The starting design was a 64-residue minibinder modelled against a phosphoesterase or phosphohydrolase from Alphaproteobacteria, with its second and third helices and their connecting loop lying on the target. All structures and binding outcomes here are predictions, untested by experiment.

Target sequence: MNIFVTADTHFNHAGVLAMCGRPFADVAEHNEFLVQAWNATVGPRDEVWHLGDFALGGTADELGQIFRRLRGRKILVRGNHDRTKTTALGWHSVHDLARPKLGGSRWVFCHYPMRAWAGAFRGAKHCFGHTHGLLPDTAQSCDVGVDRWGYRPASLEEIRERMAATPDVPEELRLGRAMEDEGGDD

Starting binder: MTEEEKKLIKELDKKMEEVKKKYPNNQDAKIYLSSYEEMKKEGMSVKLIKKFAEWVYKQYMGNQ

Computed backbone of the complex, before any changes:
């Protein structure tokens, strides 16, 4: 069993194509690509954390059809567009903020990028979406939206690798180190 | 997969190899190339693989 994280699929959202420069002719091609890419990545017994903005528009039936095609046990962390049609789908659970322990690490999952999060000084890692790649990653926080990940979910290992290759530290850690360097709080 | 589709995949493989050689340490490119390989391995629609691969090529190689 593998664990994946994703965000900002925006199923049925025609406007996202131009807004984010997604290379699809229309909503139908966009949705089909995302479903196939998800299923090429996620196995039937794997787990996926979706950090919000699953869909915009469409009927409950249309969203249900898309959702049932997506492999894996699916967990939602709500974004600003996740209304009843989305939250009522067959998610294993629905959250506004989640702090799971996965693969031996503590994570903080939120649709929105956070400046500070619980356990950051103890190595807790933050995944977010919302800005579609505009907000940069740090050594401990990462945009997991499809726009940064080839329109597919990212594995925990891939996310760790991207963070490890990112030299900038979270703001809270940078400021705490500066205070420690100036005499510290021993 | 048809013979035409196999031929297209070979052409796309060459394009993705060009991106890999020119940008061996680019983290985004590494992710896109990994996605391309997974899409092929899992039998994703060749039409959609082509759309993705050409988009990747354009982002890194442009009109060269």
């Amino acid at each position: 069993m593998n664990i994946f994280v994703t965000a900002d699929t925006h199923f049925n959202h025609a406007g996202v194509l131009a807004m984010c420069g997604r290379p699809f002719a229309d909503v139908a091609e966009h949705n089909e690509f995302l479903v196939q890419a998800w299923n090429a990545t996620v196995g039937p017994r794997d787990e996926v954390w979706h950090l919000g903005d699953f869909a915009l528009g469409g009927t409950a039936d249309e969203l249900g059809q898309i959702f049932r095609r997506l492999r894996g046990r699916k967990i939602l962390v709500r974004g600003n567009h996740d209304r009843t049609k989305t939250t009522a789908l067959g998610w294993h659970s629905v959250h506004d903020l989640a702090r799971p322990k996965l693969g031996g690490s503590r994570w903080v999952f939120c649709h929105y990028p956070m400046r500070a999060w619980a356990g950051a000084f103890r190595g807790a890692k933050h995944c977010f979406g919302h800005t579609h790649g505009l907000l940069p990653d740090t050594a401990q926080s990462c945009d997991v939206g499809v726009d940064r990940w080839g329109y597919r979910p990212a594995s925990l290992e891939e996310i760790r690798e991207r963070m490890a290759a990112t030299p900038d530290v979270p703001e809270e850690l940078r400021l705490g180190r500066a205070m420690e360097d100036e005499g510290g709080d021993d | 997969m048809t013979e035409e589709e196999k031929k297209l995949i070979k052409e796309l493989d060459k394009k993705m190899e060009e991106v890999k050689k020119k940008y061996p340490n680019n983290q985004d490119a590494k992710i896109y190339l990994s996605s391309y390989e997974e899409m092929k391995k899992e039998g994703m629609s060749v039409k959609l693989i082509k759309k993705f691969a050409e988009w990747v090529y354009k982002q890194y190689m442009g009109n060269q």

Along the binder's second helix, Asp28 formed salt bridges with target Arg148 and Arg162, while Ile31, Tyr32 and Ser35 followed the target loop from Trp149 to Arg152. Binder Met39, Glu42, Met44 and Leu48 faced the target helix bearing Phe33, Gln36, Ala37 and Ala40. Farther along the third helix, binder Phe52 and Trp55 met target Tyr151.

## Step 1: Trp55→Leu

Binder Trp55, which rested against target Pro23 and Tyr151, was changed to leucine. Predicted affinity fell sharply, and the starting design remained the current lead. The variant could not be placed reliably on the target. Leucine probably lacked the broad, flat face that lets an indole pack against proline and tyrosine rings.

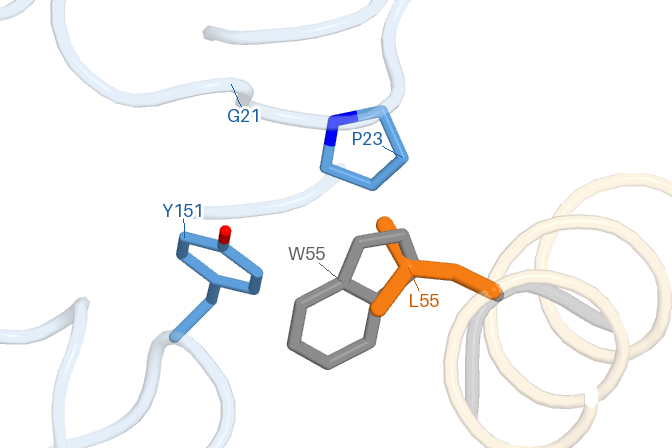
Trp55→Leu near target Gly21, Pro23 and Tyr151, with the old side chain gray, the new one orange and target residues blue. Each close-up shows one of several predicted models, with close polar atoms joined by dashes; only those that persist from model to model count as bonds in the text.

## Step 2: Ser35→Glu and Leu48→Ile

Before this paired change, binder Ser35 hydrogen-bonded to target Arg152, and binder Leu48 touched target Glu29, Glu32 and Phe33. The variant was predicted to bind far worse and was dropped. No trustworthy bound arrangement emerged. Glutamate may have been too long for the serine's place, or β-branched isoleucine may have fitted poorly, but the effects could not be separated.

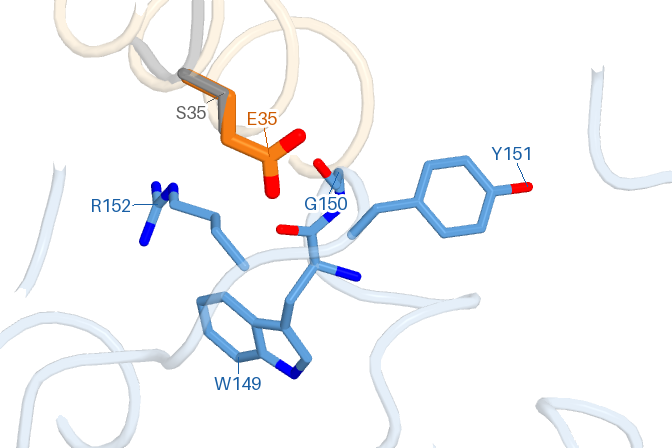
Ser35→Glu, superimposed on the earlier design's pose, beside target Trp149, Gly150, Tyr151 and Arg152.

## Step 3: Glu42→Asn

Near the end of the second helix, binder Glu42 lay against target Ala40. Asparagine here was predicted to boost binding, and the variant became the current lead. Asn42 kept that contact and added a hydrogen bond to the Ala40 backbone, while binder Leu48 picked up target Gln36. A short, neutral amide plausibly suited this spot because it can donate a hydrogen bond, which a charged carboxylate cannot.

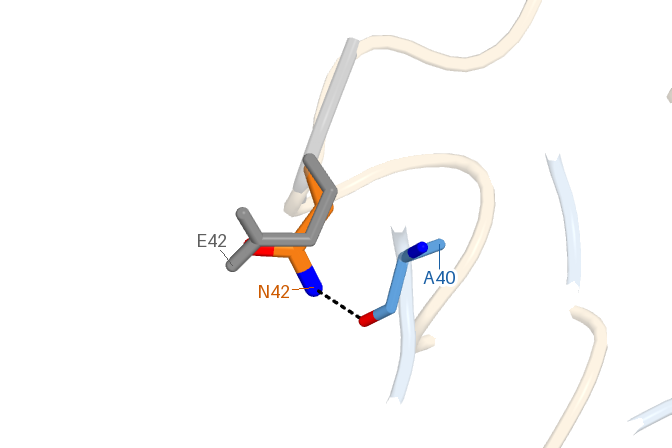
Glu42→Asn beside target Ala40.

## Step 4: Met39→Phe

Binder Met39 reached from the second helix to target Phe33. With phenylalanine in its place, the design was expected to be a stronger binder, and the mutation was carried forward with Asn42. The ring touched target Phe33, Ala37 and Arg152, although binder Gln27 lost contact with target Ala165. It probably filled the space between the target's helix and loop more completely than methionine had.

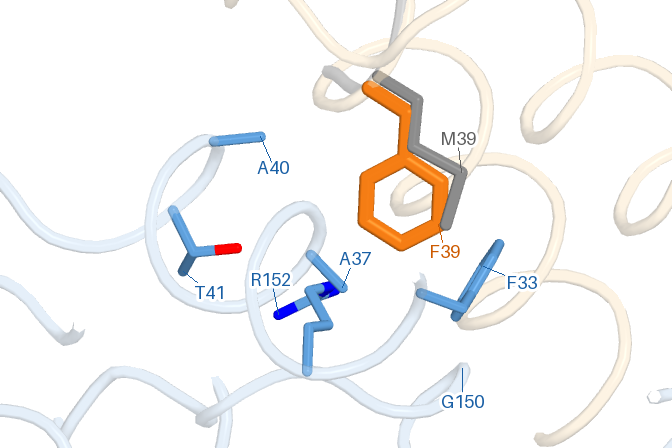
Met39→Phe among target residues including Phe33, Ala37 and Arg152.

## Step 5: Glu38→Ala

Binder Glu38, on the second helix, only grazed target Ala40. Shortening it to alanine left predicted affinity about the same, and the current lead was kept. Alanine made equally little contact. Elsewhere, binder Gln27 regained target Ala165 and binder Leu48 lost target Gln36. The glutamate had apparently contributed little.

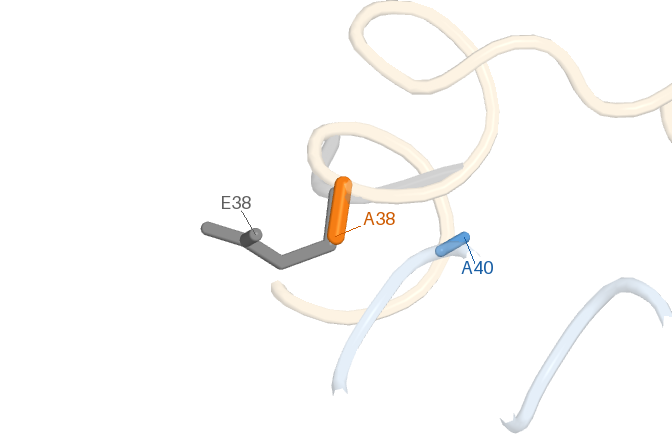
Glu38→Ala beside target Ala40.

## Step 6: Met44→Leu

From the binder's connecting loop, Met44 stretched across target Phe33, Gln36 and Ala37. The leucine variant was a poorer predicted binder and was set aside. Leu44 retained Phe33 and Gln36 but missed Ala37. Binder Leu48 also lost target Glu32, though binder Gln27 regained target Ala165. Since both side chains are hydrophobic, methionine's reach and flexibility probably made the difference.

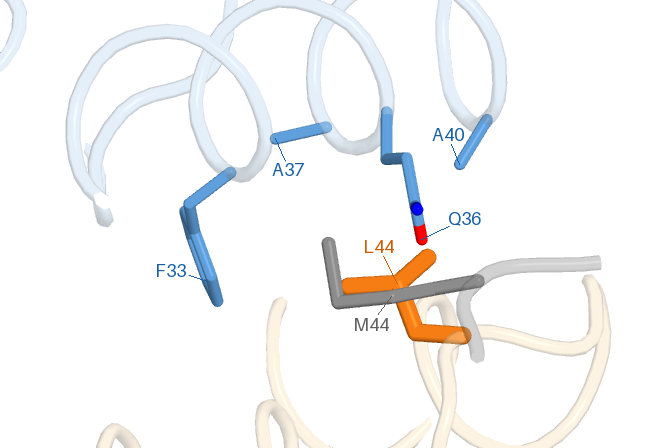
Met44→Leu against target Phe33, Gln36, Ala37 and Ala40.

## Step 7: Met44→Thr

The same methionine, spanning target Phe33, Gln36 and Ala37, was next replaced by threonine. Predicted affinity fell, so Met44 stayed. Threonine touched only Gln36, and renewed contact between binder Gln27 and target Ala165 did not compensate. The short, polar side chain likely left part of the hydrophobic patch uncovered.

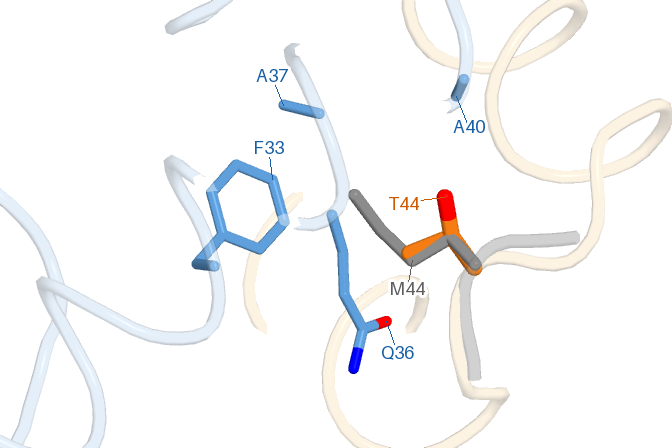
Met44→Thr against target Phe33, Gln36, Ala37 and Ala40.

## Step 8: Phe39→Trp

Binder Phe39 sat among target Phe33, Ala37 and Arg152. Enlarging it to tryptophan was predicted to diminish binding, and phenylalanine was retained. Trp39 kept those neighbours, reached target Ala40 and hydrogen-bonded to target Thr41. However, binder Tyr32 lost a hydrogen bond to the backbone of target Asp147, and binder Ser35 no longer packed against Arg152. The larger ring may have made its own contacts at the expense of the rest of the helix.

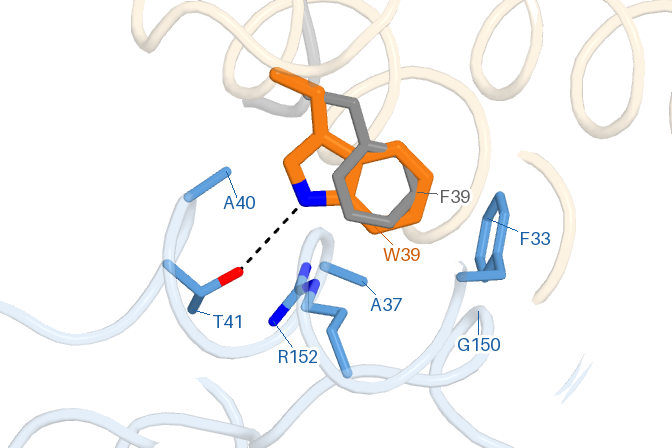
Phe39→Trp among target residues including Phe33, Ala37, Ala40, Thr41 and Arg152.

## Step 9: Phe52→Asn

On the third helix, binder Phe52 bridged target Phe33, Gly150 and Tyr151. The asparagine variant was expected to be a weaker binder and was not kept. Asn52 touched only Phe33, although binder Gln27 again met target Ala165. A small amide presumably could not span the target's helix and loop as the ring had.

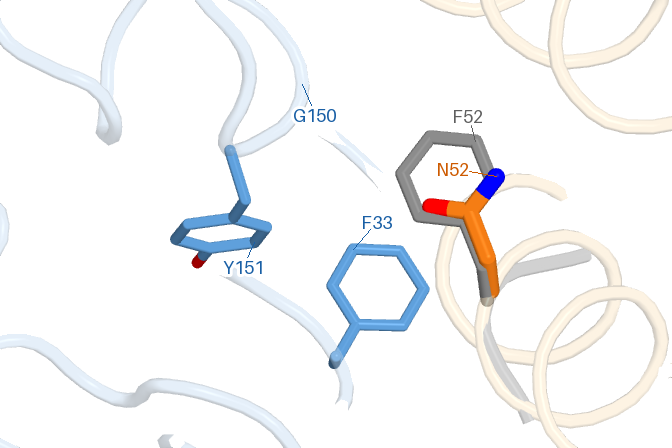
Phe52→Asn beside target Phe33, Gly150 and Tyr151.

## Step 10: Asp28→Ser and Glu38→Phe

This step altered binder Asp28, which paired with target Arg148 and Arg162, and binder Glu38, which skimmed target Ala40. Together the mutations were predicted to diminish binding, and neither was retained. Ser28 lost the salt bridges and scarcely reached Arg162. Phe38 leaned on target Arg152, to which binder Ser34 now hydrogen-bonded. The lost charge pairing may have outweighed these additions, though neither mutation was tried alone.

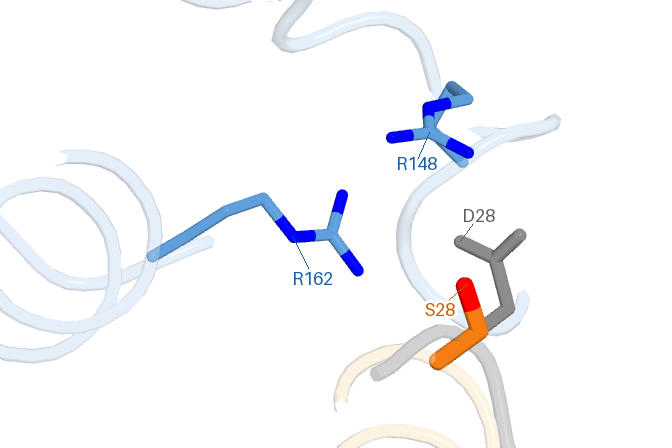
Asp28→Ser facing target Arg148 and Arg162.

## Step 11: Ile31→Tyr

Binder Ile31 lay against target Trp149. With tyrosine there, the design was predicted to bind about equally well, so the current lead stood. Tyr31 touched target Trp149, Glu158 and Arg162 and hydrogen-bonded to target Glu161, which also formed a salt bridge with binder Lys30. Binder Tyr32 and Ser35 gained contacts with Trp149 as well. The contacts did not explain why this broader interface brought no predicted gain.

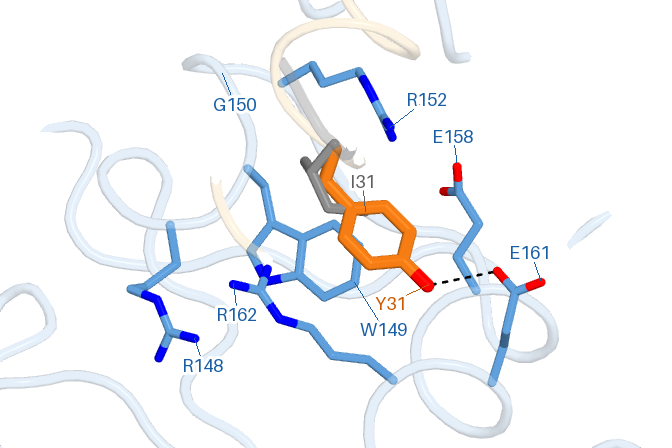
Ile31→Tyr among target residues including Trp149, Glu158, Glu161 and Arg162.

## Step 12: Phe52→Ser

Serine replaced the binder ring that contacted target Phe33, Gly150 and Tyr151. This variant was predicted to bind worse and was discarded. Ser52 kept only Phe33, and binder Trp55 also lost Tyr151. As with asparagine, a small polar residue seemed unable to hold the target loop against the third helix.

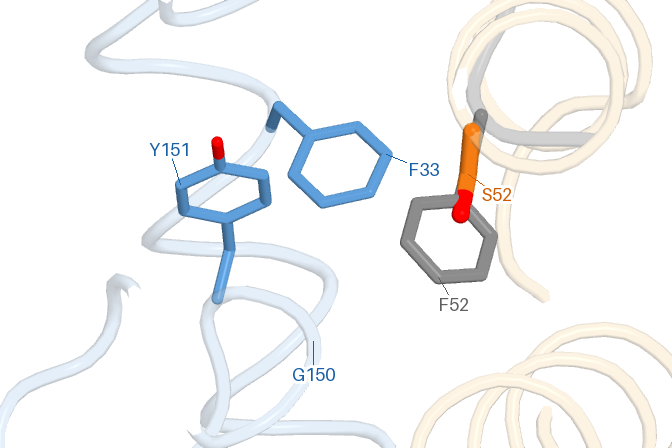
Phe52→Ser beside target Phe33, Gly150 and Tyr151.

## Step 13: Met44→His

Binder Met44, lying over target Phe33, Gln36 and Ala37, was changed to histidine. The result was a much poorer predicted binder, and methionine remained. His44 touched target Gln36 and Ala40 and hydrogen-bonded to the Ala37 backbone, but no longer reached Phe33. A rigid, polar ring was probably a bad match for this largely nonpolar surface, even with the new hydrogen bond.

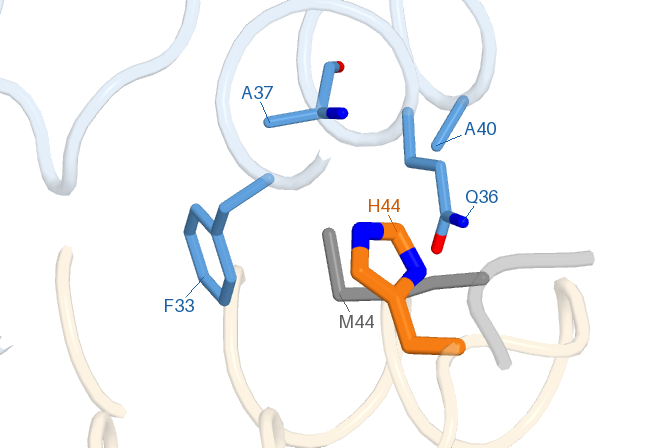
Met44→His against target Phe33, Gln36, Ala37 and Ala40.

## Step 14: Asp28→Lys and Ser45→Thr

Binder Asp28 formed salt bridges with target Arg148 and Arg162, while binder Ser45, in the loop, made a backbone hydrogen bond to target Gln36. When both were mutated, predicted affinity fell, and the pair was dropped. Thr45 preserved the hydrogen bond, but Lys28 put a positive charge near Arg148. Binder Tyr32 lost its bond to target Asp147, and binder Phe52 lost target Tyr151. Charge reversal was the likelier cause, although it was not isolated.

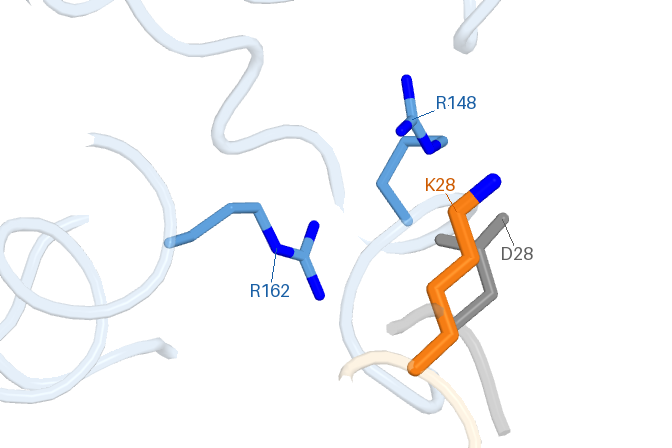
Asp28→Lys facing target Arg148 and Arg162.

## Step 15: Tyr32→Leu and Glu38→Ile

Binder Tyr32 touched target Gly150 and hydrogen-bonded to the backbone of target Asp147, whereas binder Glu38 just brushed target Ala40. With both mutations, predicted affinity rose, and the variant became the current lead. Leu32 hardly met Gly150, but Ile38 settled against target Ala40 and Arg152. Binder Gln27 regained target Ala165, and binder Phe52 lost target Tyr151. New nonpolar packing at position 38 may have helped, but the gain could be assigned only to the pair.

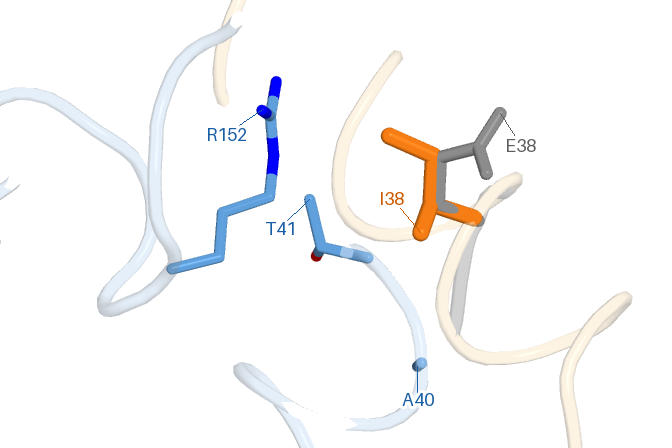
Glu38→Ile beside target Ala40, Thr41 and Arg152.

## Step 16: Phe52→Asp

In the current lead, binder Phe52 contacted target Phe33 and Gly150. Aspartate gave a poorer predicted binder and was not adopted. Asp52 reached only Phe33, as asparagine and serine had. The shared loss of a large hydrophobic side chain was the simplest explanation for all three outcomes.

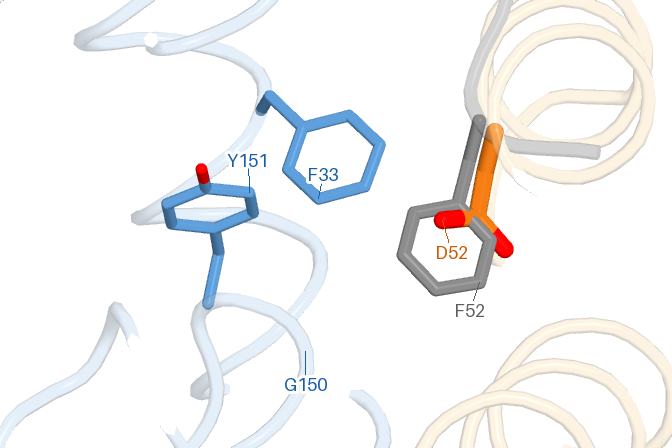
Phe52→Asp beside target Phe33, Gly150 and Tyr151.

## Step 17: Asn42→His

Binder Asn42 touched target Ala40 and hydrogen-bonded to its backbone. Histidine left predicted binding essentially unchanged, so asparagine stayed. His42 kept the packing without the hydrogen bond, and binder Lys51 gained contact with target Phe24. The bond therefore appeared dispensable, and the benefit in step 3 may have come partly from removing glutamate's charge.

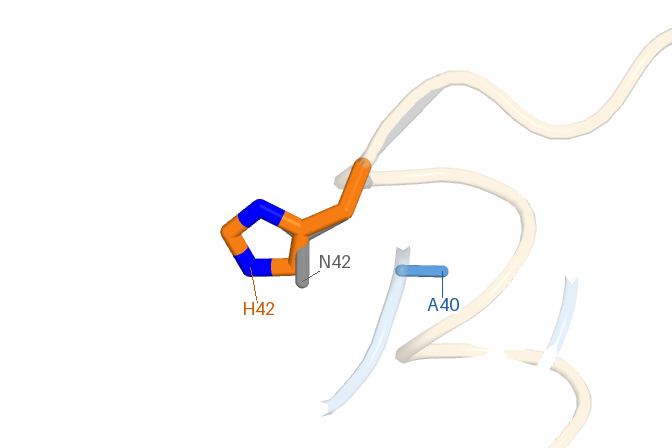
Asn42→His beside target Ala40.

## The final design and the target's preferences

The best design overall came from step 15. It carried Tyr32→Leu, Glu38→Ile, Met39→Phe and Glu42→Asn, and was predicted to bind far better than the starting design, with a confidently modelled interface.

Final binder: MTEEEKKLIKELDKKMEEVKKKYPNNQDAKILLSSYEIFKKNGMSVKLIKKFAEWVYKQYMGNQ

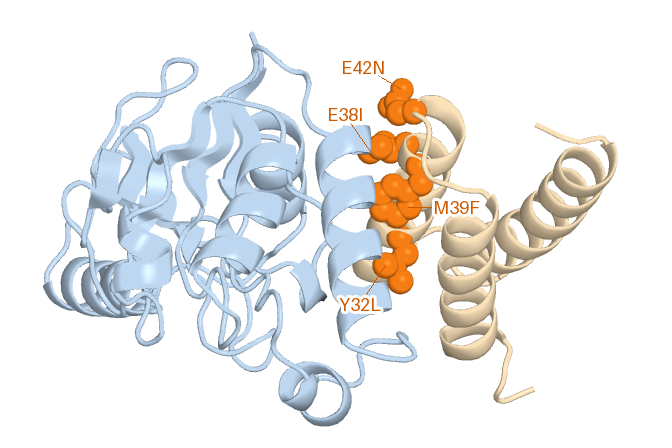
The final complex, with the target pale blue, the binder pale orange and side chains that differ from the start as orange spheres.

The predictions favor a hydrophobic centre around target Phe33, built from phenylalanines at binder positions 39 and 52 and a long, flexible methionine at 44. On its flanks, they favor binder Trp55 against target Pro23 and Tyr151, and a neutral residue such as asparagine or histidine at 42. Paired mutations give less certain support for an acidic residue at 28 facing target Arg148 and Arg162, for keeping binder Ser35 and Leu48, and for combining binder Leu32 with Ile38. Position 31 accepts isoleucine or tyrosine against target Trp149.

The binder substitutions to avoid, by the same predictions, are small polar residues at 52, leucine at 55, tryptophan at 39, leucine, threonine or especially histidine at 44, and probably a positive charge at 28. Extra contacts alone are no guarantee of higher predicted affinity: the favored side chains cover the target's nonpolar patch while leaving the surrounding interface largely in place.